User: How can a small helical protein grip a surface that mixes greasy side chains with charged groups and exposed loop backbone? The target is a DUF2383 domain-containing protein from Actinomycetota.

Target sequence: MATKADFTDEEWKAMQEGIAGAGMYVAIIDRGFFDSFKEASALSHHLREAHAHSDNVLIRDLATGHDKPFGMTASPAEIEQSTVATLEQAVAILEAKSPEDLTAYRQLVTEVAQSVAEAAKGVSPQENQALDHVRAALGSSG

Starting 66-residue minibinder: SDAERARFSLRLRLLDVVVSYAMNGRDLGAVERAIADLREQFRDLISEETFERMAQMAREYIATLN

Modelled complex:
């Protein structure tokens, strides 16, 4: 059973950022500014629920924060590229160090992104495309 | 455009303020400190009028959480 101590600080950060980053990517791609706040709140709620209730110890430990904003020079393309790259990195880390946890990680990221997309007025075409990019980065077909 | 990128970036930073509020004990003082820091960071990128309008939208959303 893998724990935080089995990962470097850099690896841990990438795995955490993959979860929160997927949620923030979905939240920001919606053009409605006020609706994006609802989606950001849904991200926070989902992380708190995962921390409190997930049966997977590693998932509970990863769901303890949303470490980092995307920065001051963001564009939609840059956020998408960063999110995809971070998820691919997180999957590679788990494949190498804890493949038995990979299914739970993919499920958490997918559920976070979906919950965020559903938090406002229906799922927009842009959000469906963002969900597809998240699924592809995780190596799942969705 | 540079103006669109700055507003997009501020939107991201304000979303992060909301997430931090919800995750970290719903501290309104921390929200106002974060907004003040963002005001200074974006001072030369976004007009004061536009900044305050965007920040007020974040405050209004946060108020609905209480």
């Amino acid at each position: 059973m893998a724990t935080k101590a089995d990962f470097t600080d850099e690896e841990w950060k990438a795995m955490q950022e993959g979860i929160a980053g997927a949620g923030m990517y979905v939240a920001i791609i919606d053009r409605g500014f006020f609706d994006s706040f609802k989606e950001a709140s849904a991200l926070s709620h989902h992380l708190r629920e995962a921390h409190a209730h997930s049966d997977n110890v590693l998932i509970r430990d990863l769901a303890t924060g949303h470490d980092k904003p995307f920065g001051m020079t963001a564009s939609p393309a840059e956020i998408e590229q960063s999110t995809v790259a971070t998820l691919e990195q997180a999957v590679a880390i788990l494949e190498a160090k804890s493949p038995e946890d990979l299914t739970a990680y993919r499920q958490l990221v997918t559920e976070v992104a979906q919950s965020v997309a559903e938090a406002a007025k229906g799922v927009s075409p842009q959000e469906n495309q963002a969900l597809d990019h998240v699924r592809a980065a995780l190596g799942s077909s969705g | 455009s540079d103006a669109e990128r700055a507003r997009f970036s501020l939107r991201l930073r304000l979303l992060d303020v909301v997430v931090s509020y919800a995750m970290n004990g719903r501290d309104l003082g921390a929200v106002e400190r974060a907004i003040a820091d963002l005001r200074e960071q974006f001072r030369d990128l976004i007009s004061e009028e536009t900044f305050e309008r965007m920040a007020q939208m974040a405050r209004e959303y946060i108020a609905t959480l209480n």

Reply: It has to cover nonpolar surface while finding partners for any polar groups it takes out of water. All structures and binding outcomes here are computed predictions, not measurements. Each mutant is compared with the reference, the best design up to that point.

User: What does L15->A + D16->E do in the binder's first helix?

Reply: Predicted binding barely changes. L15 lies against target M24, A27, I28, S36, F37 and A40, whereas alanine reaches only F37. E16 trades a hydrogen bond to target H66 for glancing contacts, and binder R13 gains one to the target's G71 backbone. Gains may offset losses, but the starting design remains the reference.

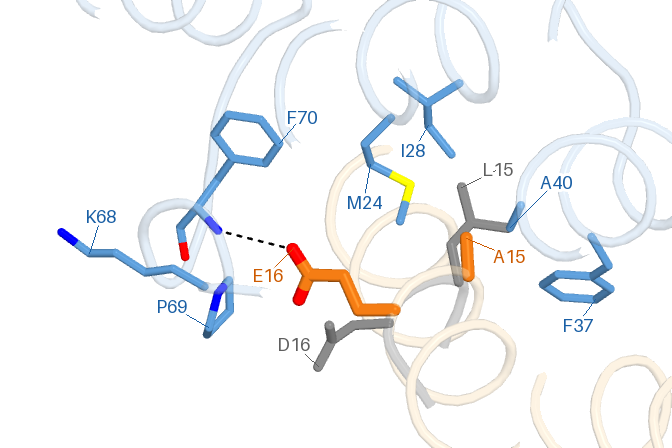
L15->A + D16->E near target M24, I28, F37 and K68, with old side chains gray, new ones orange and target residues blue. These views use one predicted model apiece and draw its polar contacts as dashes; the text follows the consensus of the predictions, so the two can differ.

User: And S9->D + L65->Y, in the first and third helices?

Reply: Predicted binding is weaker. S9 hydrogen-bonds to the backbone of target M72 and A74, while aspartate merely rests against T73. Y65 gains a hydrogen bond to target S41, which leucine only grazes. The lost loop bonds may outweigh that gain, though neither substitution is tested alone.

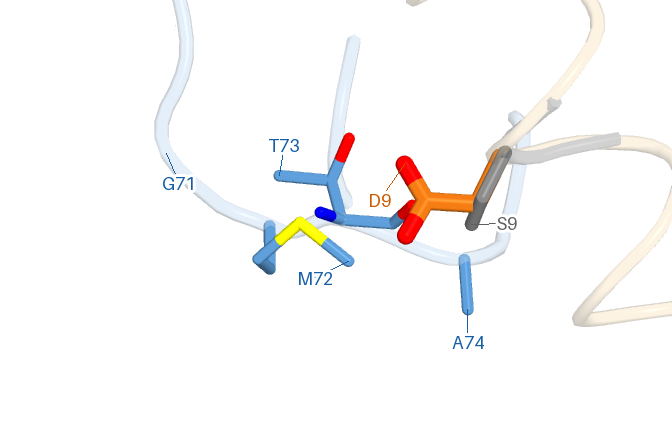
S9->D beside target G71, M72, T73 and A74.

User: What about V19->E, further along the first helix?

Reply: It weakens predicted binding, and the mutant has no reliable modelled pose. V19 sits against target A40 and H66, with a backbone hydrogen bond to S44. A carboxylate may be costly to bury there, but its contacts are unknown.

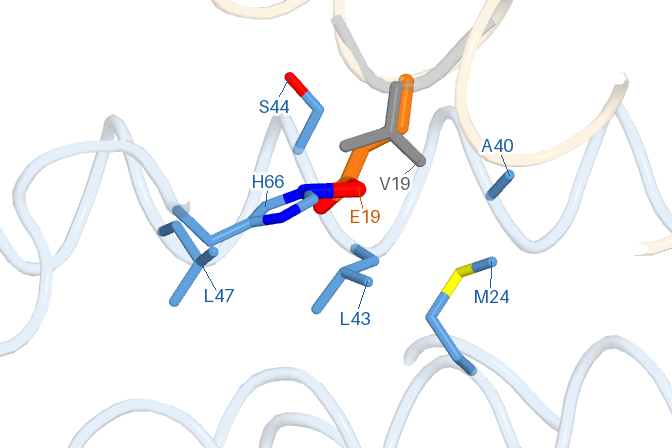
V19->E with target A40, L43, S44 and H66.

User: How does L12->F fare in the same helix?

Reply: Predicted binding is stronger, making this the new reference. Phenylalanine keeps leucine's contacts with target I28, F70 and I79 and also reaches M24. The ring probably fills this hydrophobic pocket better, enough to outweigh losses elsewhere, including binder D16's hydrogen bond to target H66.

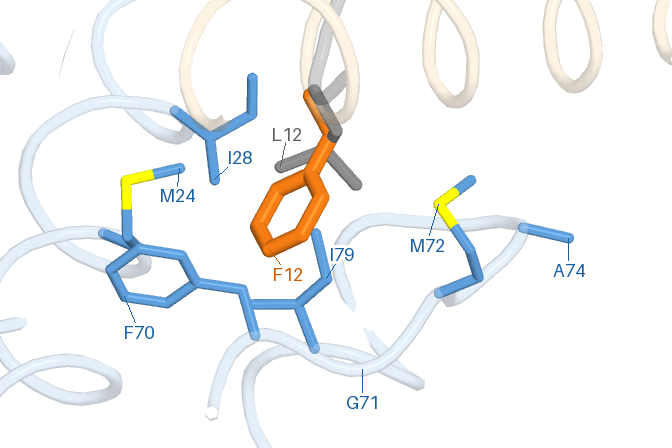
L12->F among target M24, I28, F70 and I79.

User: What happens with L15->S?

Reply: The prediction is weaker binding. Of leucine's broad patch on the target, serine retains only F37. Alanine gives up the same contacts without a net penalty, so size alone is an incomplete explanation. The hydroxyl may suit these greasy surroundings poorly, or E16 may compensate in the alanine mutant.

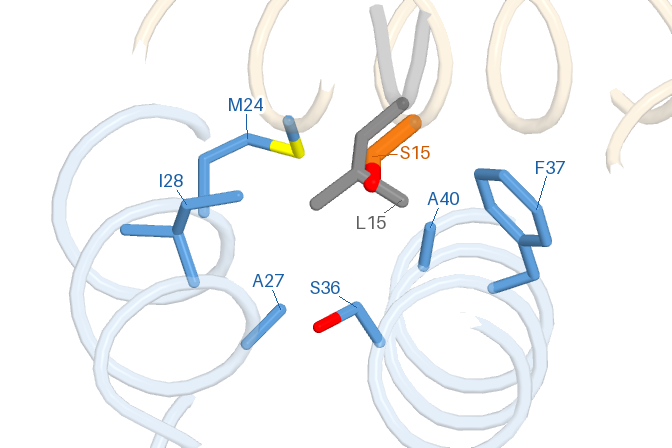
L15->S facing target M24, I28, F37 and A40.

User: And its neighbor, with L14->D?

Reply: Predicted binding is much weaker, with no trustworthy pose. L14 only brushes target F33 and F37, so lost contacts hardly explain the drop. Aspartate is a poor helix former and might disturb the binder's own packing.

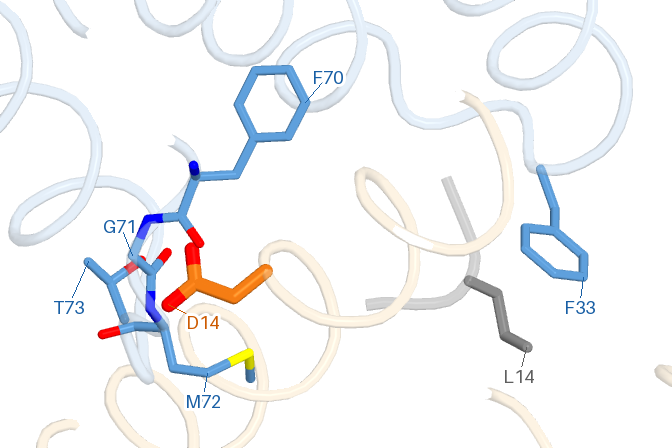
L14->D, laid onto the earlier design's pose, with target F33, F70 and M72.

User: What comes of R11->L + D16->I, both in the first helix?

Reply: Predicted binding falls sharply. R11 hydrogen-bonds to the backbone of target I28, D30 and R31. Leucine still touches target I28 and F33, but its side chain cannot donate those bonds. Position 16 makes only faint contacts before and after, so losing arginine is the likelier cause, though the pair leaves that unproven.

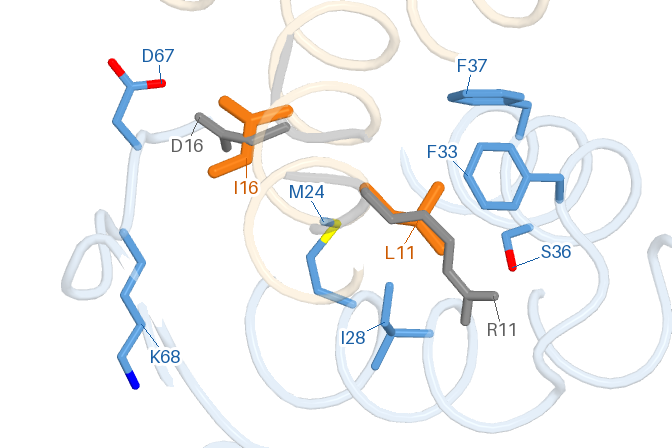
R11->L + D16->I near target M24, I28, F33 and D67.

User: How about F12->Y + A58->M, in the first and third helices?

Reply: Together they strengthen predicted binding and become the reference. Y12 preserves the ring's contacts with target M24, I28, F70 and I79, and its hydroxyl adds a hydrogen bond to D67. M58 meets target F37 as alanine does, but with more nonpolar surface to offer. Either or both could be responsible.

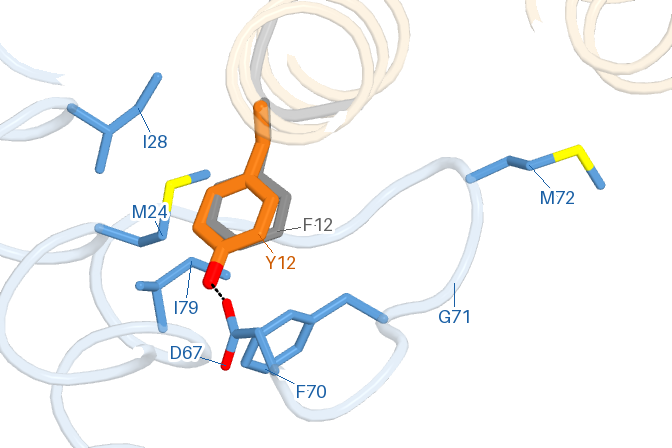
F12->Y with target M24, I28, D67, F70 and I79.

User: What does D2->M + L15->I do in the first helix?

Reply: Predicted binding is about the same, so the reference stays. M2 settles against target T73, which aspartate scarcely reaches. I15 loses target A27 but holds the rest of leucine's patch, suggesting that a similar hydrophobic side chain can serve here.

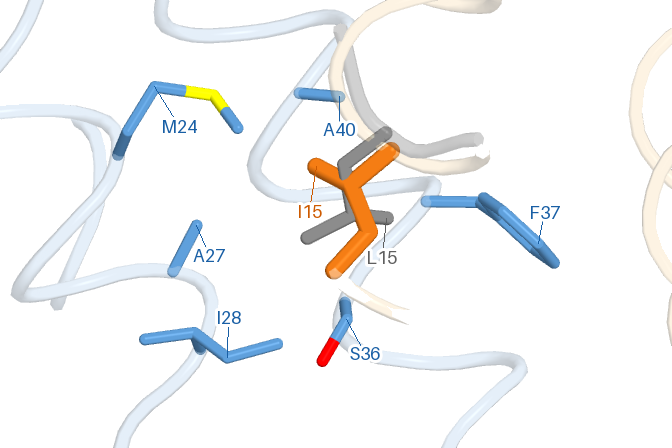
L15->I against target M24, A27, I28, F37 and A40.

User: And Y12->V + L15->M?

Reply: This mutant is predicted to bind far more weakly. Valine only skims target I28 and I79, giving up M24, F70 and the hydrogen bond to D67. M15 retains leucine's partners apart from target A40. The underfilled pocket at position 12 is therefore the more plausible culprit.

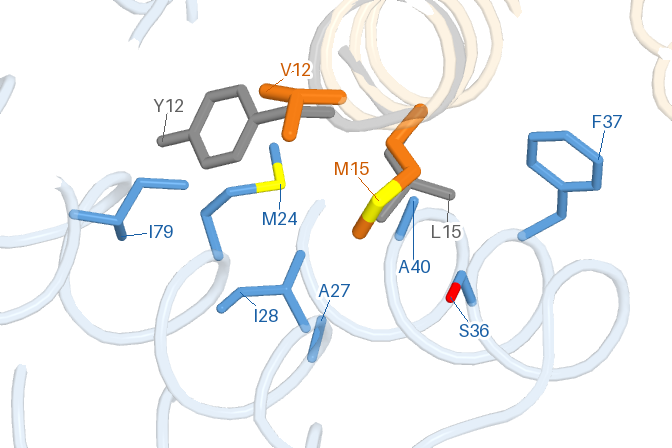
Y12->V + L15->M among target M24, I28, F37 and I79.

User: What about R5->K, near the start of the first helix?

Reply: It leaves predicted binding essentially unchanged and is not carried forward. Lysine lies along target T73 and S75 as arginine does, but lacks the hydrogen bond to the T73 backbone. That bond appears dispensable when a long, positive side chain remains.

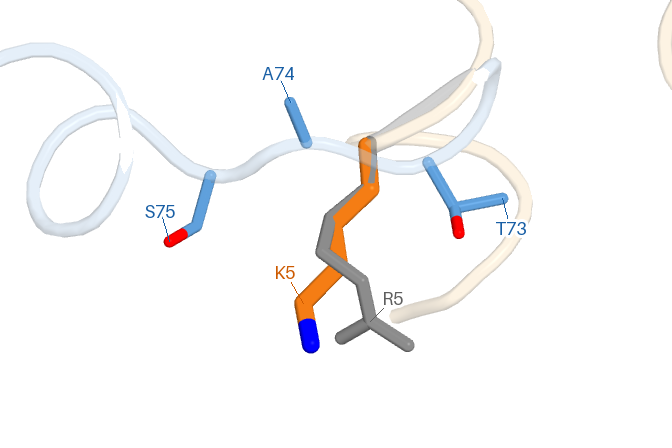
R5->K beside target T73, A74 and S75.

User: And R5->Q?

Reply: Here predicted binding is weaker. Glutamine touches the same target residues as lysine, so charge may be the difference: R5 forms a salt bridge with target E78 in the starting model. Binder Y12 and R13 also lose their hydrogen bonds to target D67 and the F70 backbone, respectively.

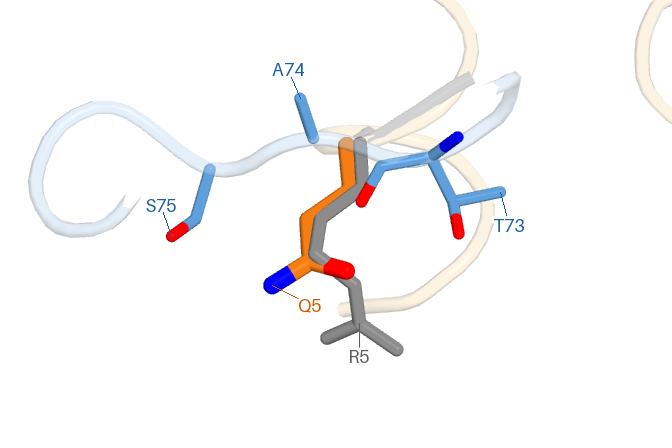
R5->Q next to target T73, A74 and S75.

User: What does Q41->N do in the second helix?

Reply: It lowers predicted binding. Asparagine sits more closely against target M72 than glutamine does, yet binder Y12 loses its hydrogen bond to target D67. The local contacts do not explain the result, although a small shift across the interface might.

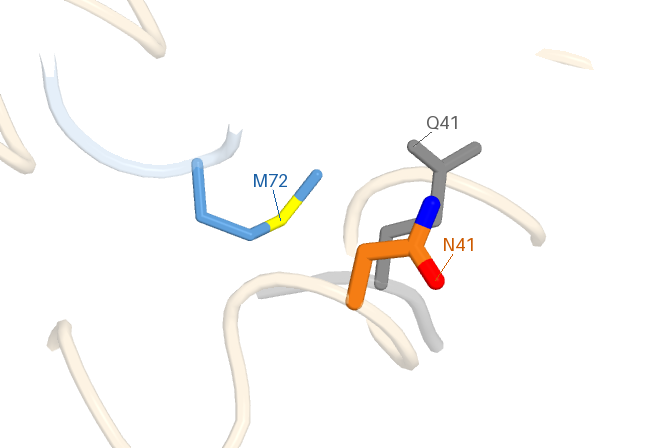
Q41->N beside target M72.

User: How does A22->G + L45->F + M54->Q fare, spanning the first helix, a loop and the third helix?

Reply: Predicted binding is stronger, and all three substitutions enter the reference. F45 extends leucine's contact with target M72 to include T73. Position 22 still just grazes target S44 and R48, Q54 replaces methionine against target F33, and binder V19 now presses on target S44. Better coverage of the target loop is a plausible reason, but no substitution can be credited alone.

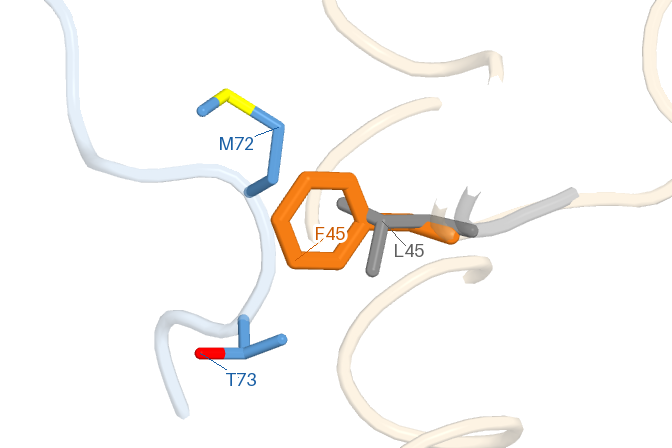
L45->F against target M72 and T73.

User: What about F45->T + Y61->L, in that binder loop and the third helix?

Reply: The result is much weaker predicted binding. Threonine loses target T73 and hardly reaches M72. Y61 spreads across target F34, F37, K38 and S41, hydrogen-bonding to S41, whereas leucine keeps only F37. Both smaller side chains uncover target surface, and their shares of the loss cannot be separated.

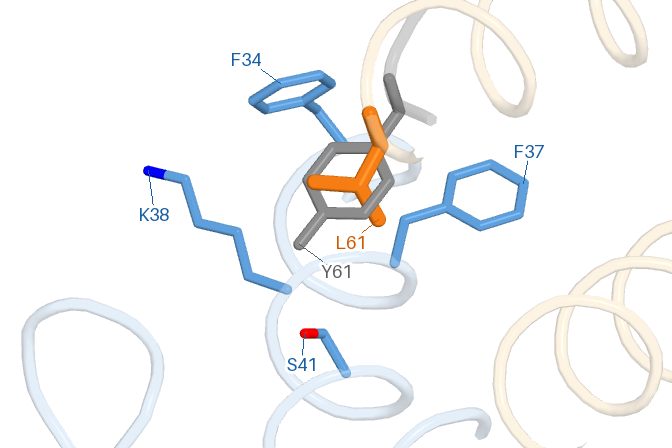
Y61->L with target F34, F37, K38 and S41.

User: And F8->M, back in the first helix?

Reply: There is no clear change in predicted binding, so F8 stays. Methionine keeps target I28, P76 and I79 and exchanges S75 for A74, while nearby hydrogen bonds to the target loop rearrange. Hydrophobic bulk seems to matter more here than an aromatic ring.

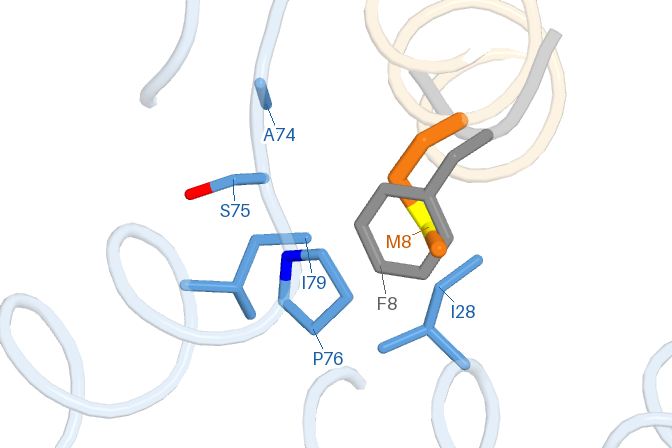
F8->M among target I28, A74, S75, P76 and I79.

User: What happens with S9->I + M23->G + F45->L?

Reply: Predicted binding is weaker. Isoleucine lies against the target loop but forfeits serine's hydrogen bonds to the G71, M72 and A74 backbone. At the far end of the first helix, G23 gives up methionine's packing with target S44, L47, R48 and T64, leaving a backbone hydrogen bond to S44. L45 loses target T73. Any of these could contribute.

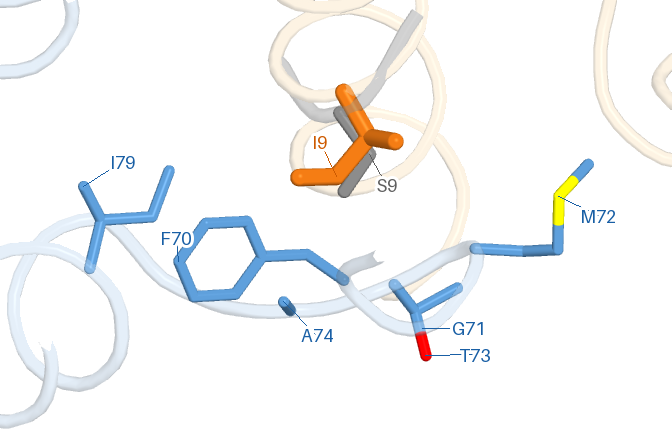
S9->I beside target G71, M72, T73 and A74.

User: What does L15->E do?

Reply: The mutant's predicted binding is weaker. Glutamate gains a hydrogen bond to target S36 and still touches M24, I28 and F37, but loses A27 and A40. That bond probably cannot repay the cost of burying a charge. As with serine, a polar group appears ill suited to this patch.

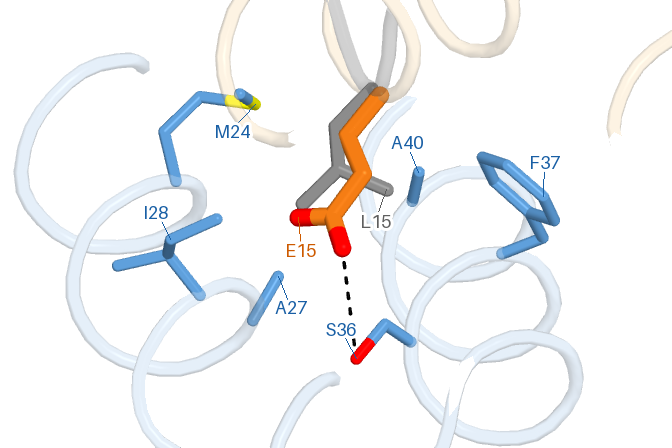
L15->E facing target M24, I28, S36 and F37.

User: And R11->D + R13->V in the first helix?

Reply: These weaken predicted binding. D11 forms a salt bridge with target R31, but abandons arginine's packing on I28 and F33 and its hydrogen bonds to S36 and the I28 and R31 backbone. V13 loses the bond to the target's F70 backbone and finds no lasting partner. The salt bridge seems too little compensation for the combined losses.

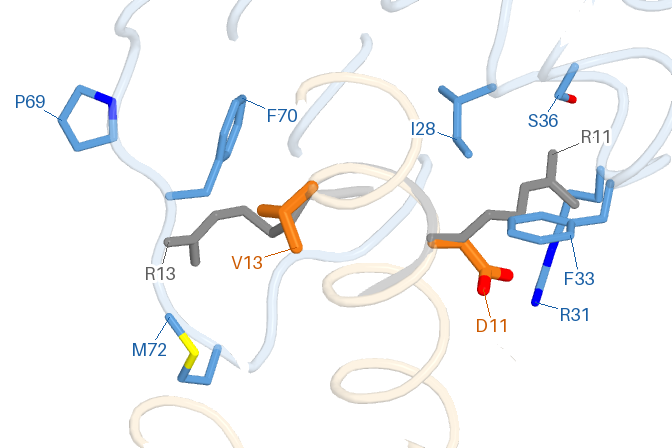
R11->D + R13->V near target I28, R31, F33, S36 and F70.

User: Which design is best overall?

Reply: The one carrying L12->Y + A22->G + L45->F + M54->Q + A58->M. Its predicted binding is much stronger than the starting design's, and its interface is modelled with confidence.

Final sequence: SDAERARFSLRYRLLDVVVSYGMNGRDLGAVERAIADLREQFRDFISEETFERQAQMMREYIATLN

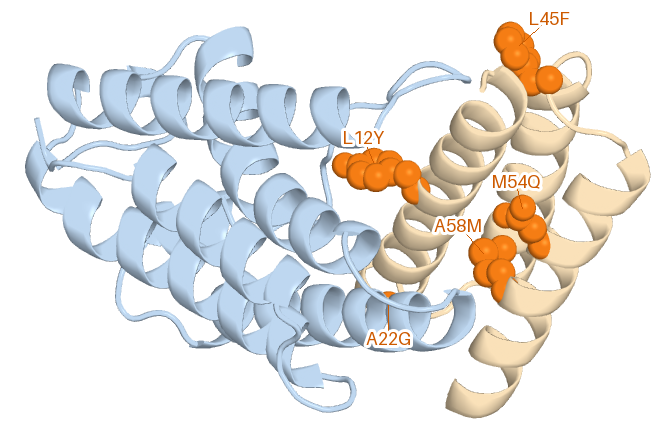
The whole final complex, with the target pale blue, the binder pale orange and side chains that differ from the start as orange spheres.

User: So what does this target want from a binder?

Reply: The predictions favor a first helix with a hydrophobic face. Binder position 12 does best with an aromatic ring among target M24, I28, F70 and I79, and tyrosine can also bond to D67. Position 15 suits leucine or a similar nonpolar residue, and position 8 accepts phenylalanine or methionine.

Around that core, they favor a positive charge at binder position 5, with S9, R11 and R13 hydrogen-bonding to target backbone. Binder M23, F45 and Y61 extend the packing to target L47, the M72 loop and the F34 and F37 patch, respectively. Support for these, apart from position 5, comes from combined substitutions and is less certain.

The predictions argue against acidic residues at binder positions 14, 15 and 19, serine at 15, glutamine at 5 and asparagine at 41. They also disfavor mutants that shrink the rings at 12, 45 or 61, or that trade backbone hydrogen bonds for greasy contact.